# Designing a minibinder against thiosulfate sulfurtransferase GlpE

The target is thiosulfate sulfurtransferase GlpE from Eubacteriales.

Target sequence: MSITSLNSNTVKLMIEENQFDLIIDLRTEDNYEKGHLQGAINIPINQIPDKIDFLNSYKDKKILLYCGIGSQSKSACKVLALNGFEYLYSLYKGIKDYKYSLEY

Starting binder: DEEEEEEEEEEEEEEEDIEEIIRRIEFALDKFFDPLKIFKDRGDPEQQDKAERLFFYMLGKVEEAEDIEEYRKAYKMLRKAVKKARKVAEETQQ

Modelled complex:
């Protein structure tokens, strides 16, 4: 299993190349609606335990998790890794420093 | 003349900026990971589930914070949660 912190440029390139099987925006719904990474779904981080059955189907897939400033997604990755998730990615410094176009 | 009925560890609050409080939060999150790992390694799924739910709840409070006061509040809650989780892990480990 692995947890990899990626910078904005690498995340952008990997999104463009469809390298993530799942992209999770861990922020509040309000922040997600104001702009999110291309292809991201929203699971506010406090709701992750309630979505564990869904997430379990991706244990062997590449998952990018991101939040506002980066530290919460890194911590979430650590918990998921304890639960057997194999390929976890986090956006270094979060979406606040992401310099590329967003979706609505 | 009596002492306070409850004492909490007081943090030094001078010259704290938002980057410093975020670093303190990150350190506390790492400390919360100790009891999480203990519950997982011990095969105690009820304690593991409770601790993981609390952990994600606390991460939510940090994510919702919009200014230094909200970060400070989240940090104080997290520090108490770390202390409690460690106590539970110690009481059931012996």
């Amino acid at each position: 299993m692995s947890i990899t912190s990626l910078n904005s440029n690498t995340v952008k390139l990997m999104i463009e190349e469809n390298q993530f099987d799942l992209i999770i925006d861990l922020r509040t719904e309000d922040n997600y609606e104001k702009g999110h990474l291309q292809g991201a779904i929203n699971i506010p981080i406090n709701q992750i335990p309630d979505k564990i059955d869904f997430l379990n189907s991706y244990k062997d897939k590449k998952i990018l998790l991101y939040c506002g400033i980066g530290s919460q997604s890194k911590s979430a990755c650590k918990v998921l890794a304890l639960n057997g998730f194999e390929y976890l990615y986090s956006l270094y410094k979060g979406i606040k420093d992401y310099k590329y176009s967003l979706e609505y | 003349d009596e002492e306070e009925e409850e004492e909490e560890e007081e943090e030094e609050e001078e010259e704290e900026d938002i980057e410093e409080i975020i670093r303190r939060i990150e350190f506390a999150l790492d400390k919360f990971f100790d009891p999480l790992k203990i519950f997982k390694d011990r095969g105690d799924p009820e304690q593991q589930d409770k601790a993981e739910r609390l952990f994600f709840y606390m991460l939510g409070k940090v994510e919702e914070a919009e200014d230094i006061e909200e970060y400070r509040k989240a940090y104080k809650m997290l520090r108490k949660a770390v202390k409690k989780a460690r106590k539970v892990a110690e009481e059931t480990q012996q």

All structures and binding outcomes here are computer predictions, not measurements.

## Step 1: Positions 33 and 56

Were the binder to take on F to I at both positions 33 and 56, the predicted result would be a large loss of binding. In helix 2, I33 keeps target K78 but releases V79 and L82. In helix 3, F56 covers target I45, I48, P49, A76 and V79, whereas I56 reaches only I45. Binder R53 also loses its salt bridge to target D50. The starting design remains the template, the best so far.

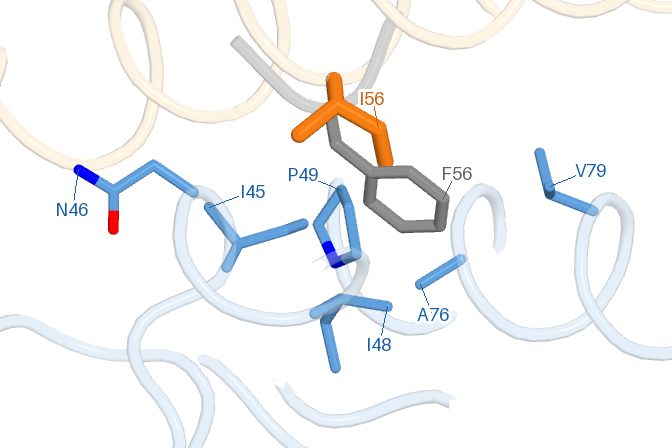
F to I at position 56 near target I45, I48, P49, A76 and V79, with the old side chain gray, the new one orange and target residues blue. The close-ups each come from a single predicted structure, whose polar contacts are dashed; only those that persist from model to model count as bonds in the text.

## Step 2: Position 55

The variant with F to Y at position 55 is likely to bind about as well as the template. Either ring, in helix 3, rests on target S75 and V79, and the hydroxyl finds no new partner.

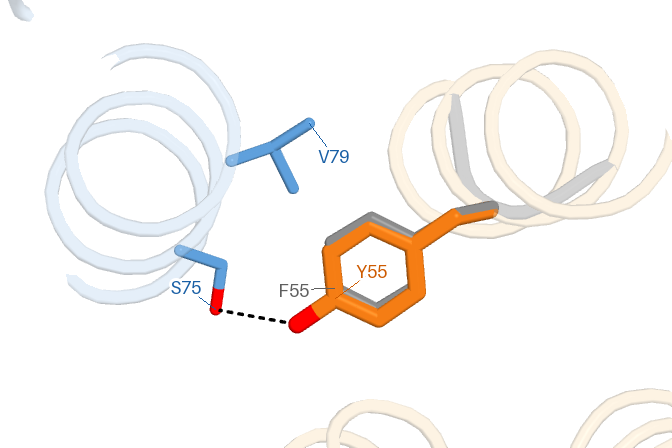
F to Y at position 55, beside target S75 and V79.

## Step 3: Position 40

For K to A at position 40, the prediction is unchanged binding. Alanine gives up the hydrogen bond from helix 2 to the backbone of target L82, and binder Q48 loses its bond to target N83. Both seem dispensable.

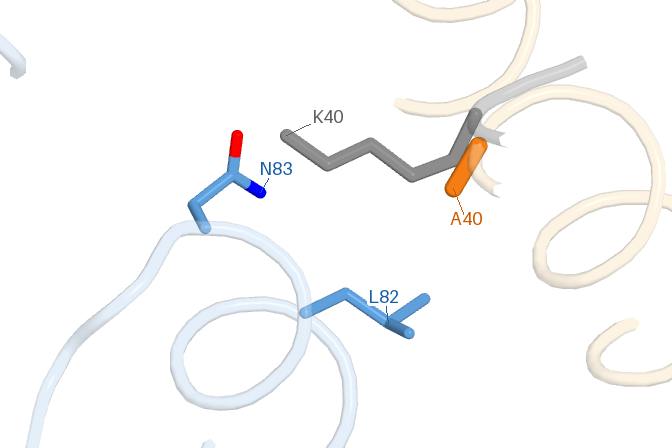
K to A at position 40, near target L82 and N83.

## Step 4: Position 40

When K to Q at position 40 is modeled, the complex is essentially unaffected. The amide preserves the backbone hydrogen bond and packs against target L82, but since alanine does as well, this position probably contributes little.

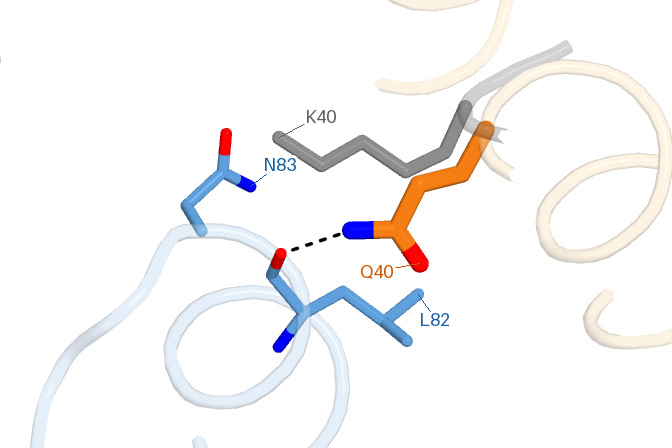
K to Q at position 40, near target L82 and N83.

## Step 5: Position 63

With E to A at position 63, the model looks like a worse binder than the template. The helix 3 glutamate lies against target R27 and C67 and hydrogen-bonds to Q72 and the backbone of G68. Alanine can do none of this, which probably costs the binder an anchor in the target's loops.

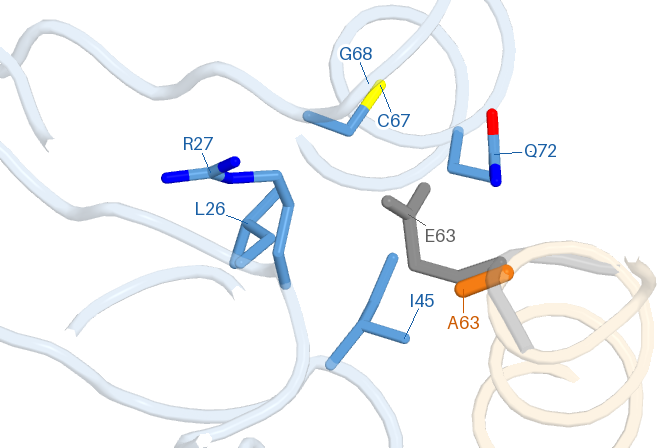
E to A at position 63, among target R27, C67, G68 and Q72.

## Step 6: Position 33

Making F to I at position 33 alone would be expected to improve binding. Isoleucine again keeps only target K78, while binder K40 now packs on target L82. These contacts do not readily explain the gain. This variant becomes the template, and it points to the replacement of F56 as the damaging part of step 1.

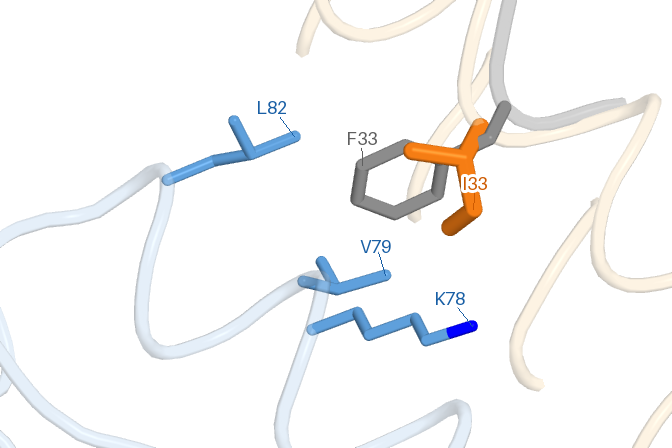
F to I at position 33, with target K78, V79 and L82.

## Step 7: Positions 22 and 54

The variant with I to R at position 22 and L to Q at position 54 is likely to match the template. In helix 2, arginine packs on target I69 as isoleucine does, presumably through its aliphatic stem. Position 54 has no steady target contact either way.

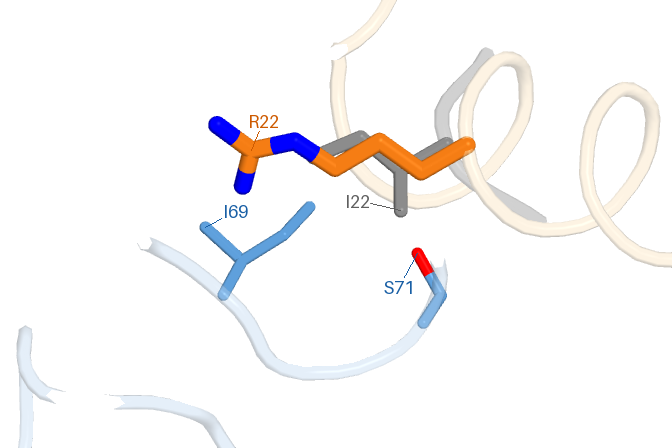
I to R at position 22, near target I69 and S71.

## Step 8: Positions 57 and 59

For Y to F at position 57 with L to F at position 59, the prediction is no real change. Either residue at 57 only grazes target N46. In helix 3, F59 keeps target I45 and Q72 and trades S75 for C67, S73 and A76, while binder F56 loses A76. The larger ring seems to redistribute packing without improving it.

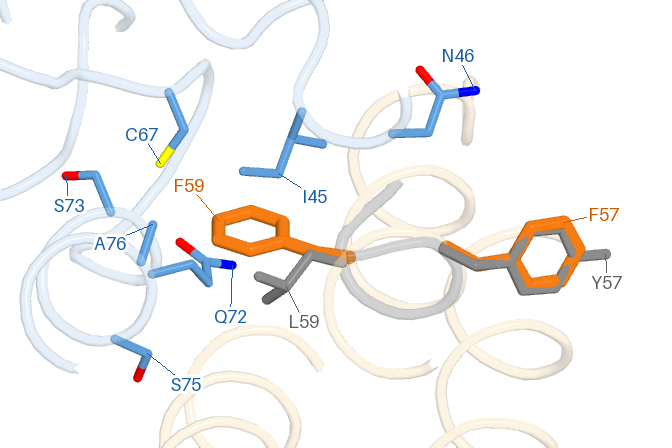
L to F at position 59 and Y to F at position 57, with target I45, N46, C67, Q72, S73 and A76.

## Step 9: Positions 52 and 63

When E to L at position 52 and E to D at position 63 are modeled together, the complex is strongly destabilized. In helix 3, L52 loses the packing on target V79 and the hydrogen bond to N83. D63 keeps its charge but, a methylene shorter, no longer bonds to target G68 or Q72. Reach probably matters, although either replacement could contribute.

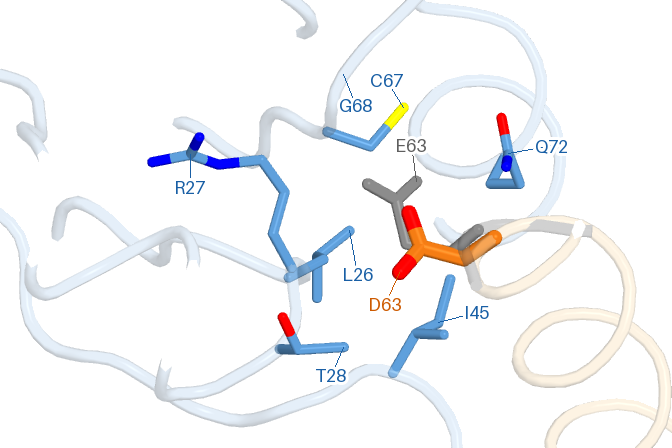
E to D at position 63, among target R27, C67, G68 and Q72.

## Step 10: Position 64

With E to R at position 64, the model looks neither better nor worse than the template. Arginine settles against target T28, which glutamate only brushes, but this added contact in helix 3 apparently counts for little.

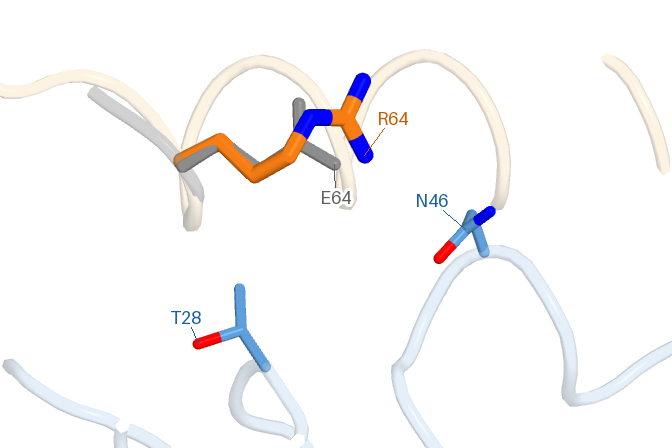
E to R at position 64, near target T28 and N46.

## Step 11: Positions 52 and 59

Were the binder to adopt E to L at position 52 and L to I at position 59, predicted binding would fall sharply. Target N83 loses its hydrogen bonds to both binder 52 and Q48, and the beta-branched I59 keeps target I45 and Q72 but misses S75. L52 is shared with step 9, making it a suspect, though neither step isolates it.

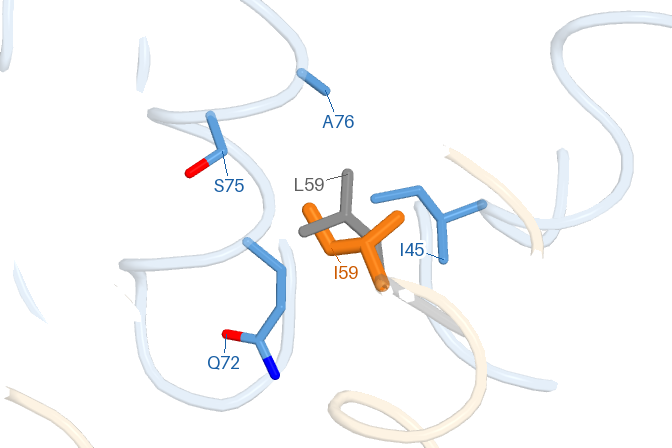
L to I at position 59, with target I45, Q72, S75 and A76.

## Step 12: Position 22

The variant with I to Q at position 22 is likely to bind much as the template does. Glutamine still lies on target I69, suggesting that this contact needs no strictly hydrophobic residue. Binder E26 loses a hydrogen bond to target S71 without evident cost.

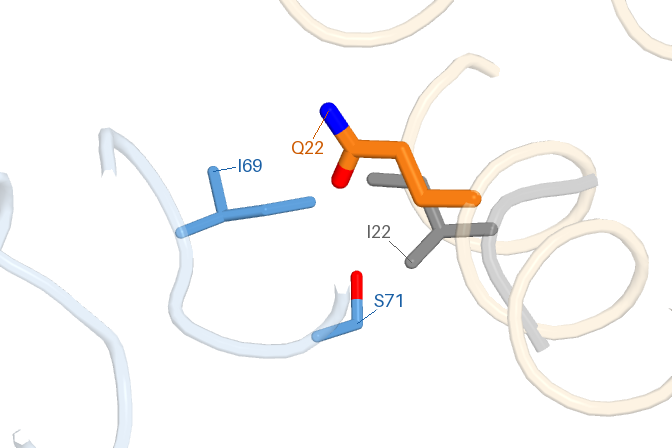
I to Q at position 22, near target I69 and S71.

## Step 13: Positions 22 and 29

For I to R at position 22 with L to Q at position 29, the prediction is stronger binding. In helix 2, Q29 hydrogen-bonds to target S75, where leucine merely packs. R22 keeps target I69 but comes close to the like charge of K96. Since R22 brings no gain in step 7, pairing an amide with the serine hydroxyl is the likelier cause, though Q29 is not tested alone. Both replacements enter the template.

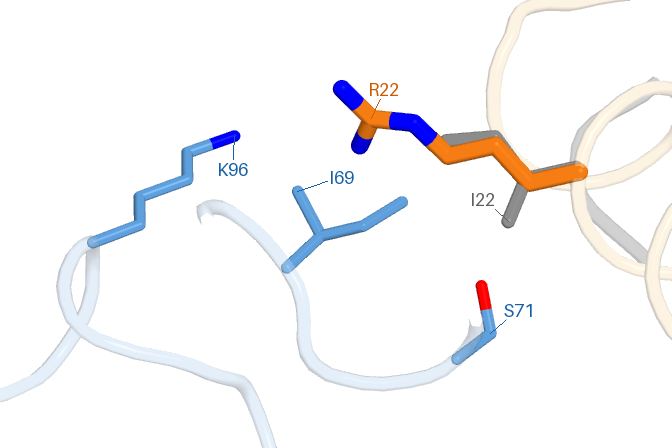
I to R at position 22, with target I69, S71 and K96.

## Step 14: Position 68

When I to L at position 68 is modeled, the complex is about as stable as before. This conservative replacement lies in helix 4, and neither side chain steadily touches the target.

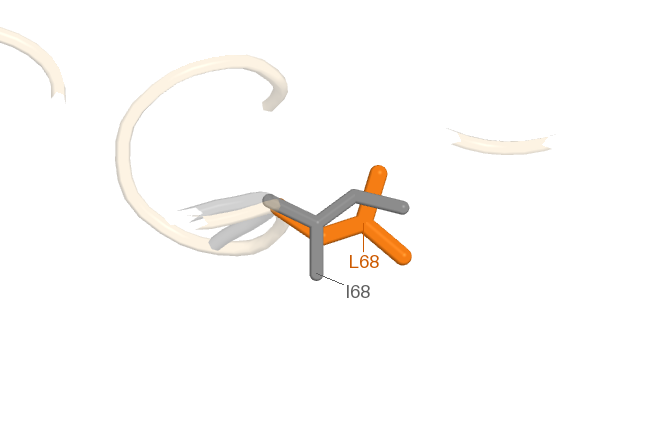
I to L at position 68, with no target residue close enough to show.

## Step 15: Positions 3 and 50

With E to A at position 3 and K to L at position 50, the model looks comparable to the template. Charges disappear from the N-terminal loop and helix 3, but neither position engages the target.

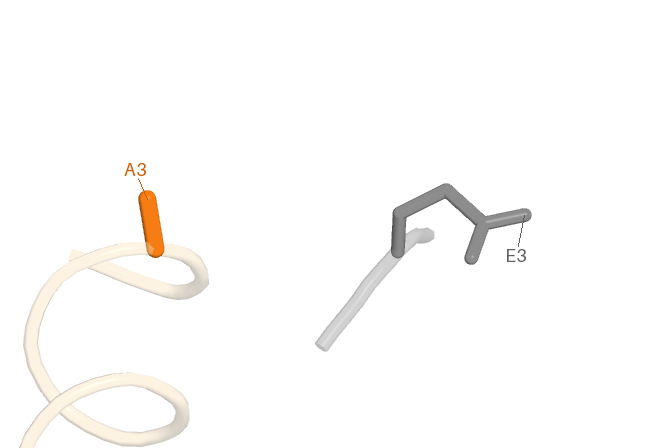
E to A at position 3, with the old binder overlaid on the new pose and no target residue nearby.

## Step 16: Positions 34 and 75

Introducing D to N at position 34 and Y to H at position 75 would be expected to leave binding unchanged. These binder positions, in helices 2 and 4, make no lasting target contact before or after.

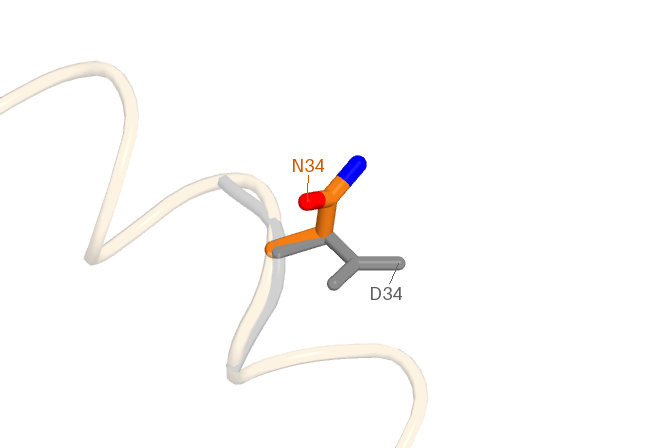
D to N at position 34, with no target residue close enough to show.

## Step 17: Positions 37 and 48

The variant with K to R at position 37 and Q to A at position 48 is likely to bind on a par with the template. Either long basic side chain in helix 2 packs on target L82. A48, in helix 3, drops the hydrogen bond to target N83, but binder K40 forms one, perhaps compensating.

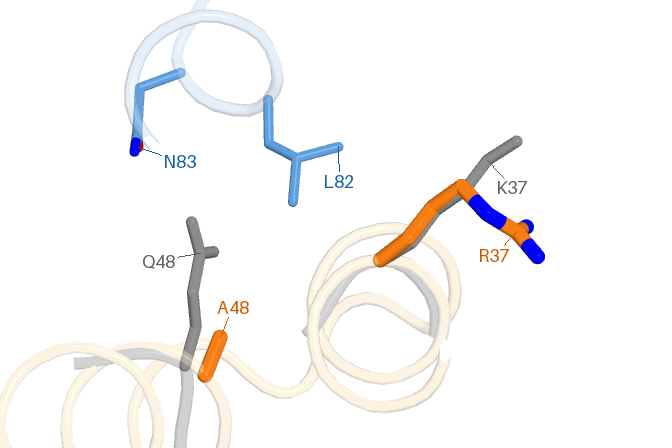
K to R at position 37 and Q to A at position 48, near target L82 and N83.

## Step 18: Positions 59 and 84

For L to A at position 59 with K to A at position 84, the prediction is weaker binding. A59 retains target I45 but loses Q72 and S75, and a new hydrogen bond from binder Q29 to target Q72 does not make up the difference. Position 84, in helix 4, has no steady target contact, so lost bulk at 59 is the more plausible cause.

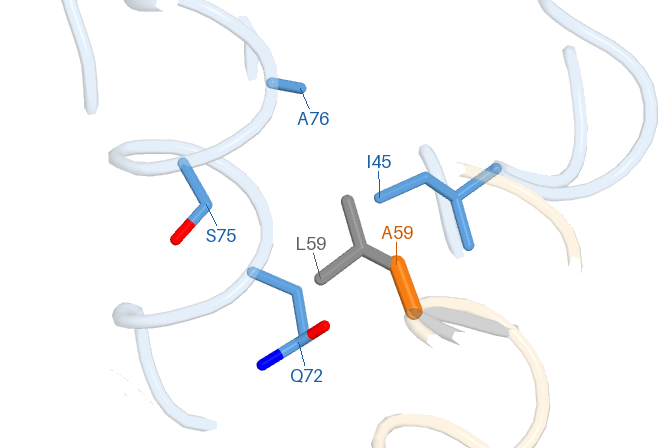
L to A at position 59, with target I45, Q72, S75 and A76.

## What the target wants from a binder

The best design comes from step 13 and is predicted to bind better than the start, with a confidently modeled interface. It carries I to R at position 22, L to Q at position 29 and F to I at position 33.

Final binder: DEEEEEEEEEEEEEEEDIEEIRRRIEFAQDKFIDPLKIFKDRGDPEQQDKAERLFFYMLGKVEEAEDIEEYRKAYKMLRKAVKKARKVAEETQQ

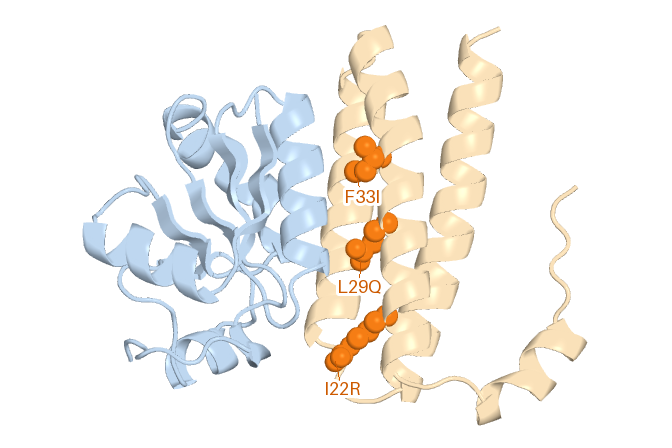
The final complex, with the target pale blue, the binder pale orange and side chains that differ from the start as orange spheres.

The predictions favor a hydrophobic center on binder helix 3. F56 supplies a broad ring across the target's I45, I48, P49, A76 and V79 patch, with phenylalanine or tyrosine at 55 and leucine, or apparently phenylalanine, at 59. Polar anchors flank this center: E63 reaches target G68 and Q72, and E52 probably matters at N83.

On helix 2, the models prefer isoleucine to phenylalanine at 33, and probably glutamine at 29 opposite target S75. Salt bridges from binder E26, D30 and R53 to target K74, K78 and D50 are present but not directly tested. Binder positions 22, 40 and 64 are permissive, and replacements away from the interface offer no predicted gain.

The predictions argue against shrinking F56 or E63 and, less certainly because the replacements are paired, against leucine at 52 or isoleucine or alanine at 59.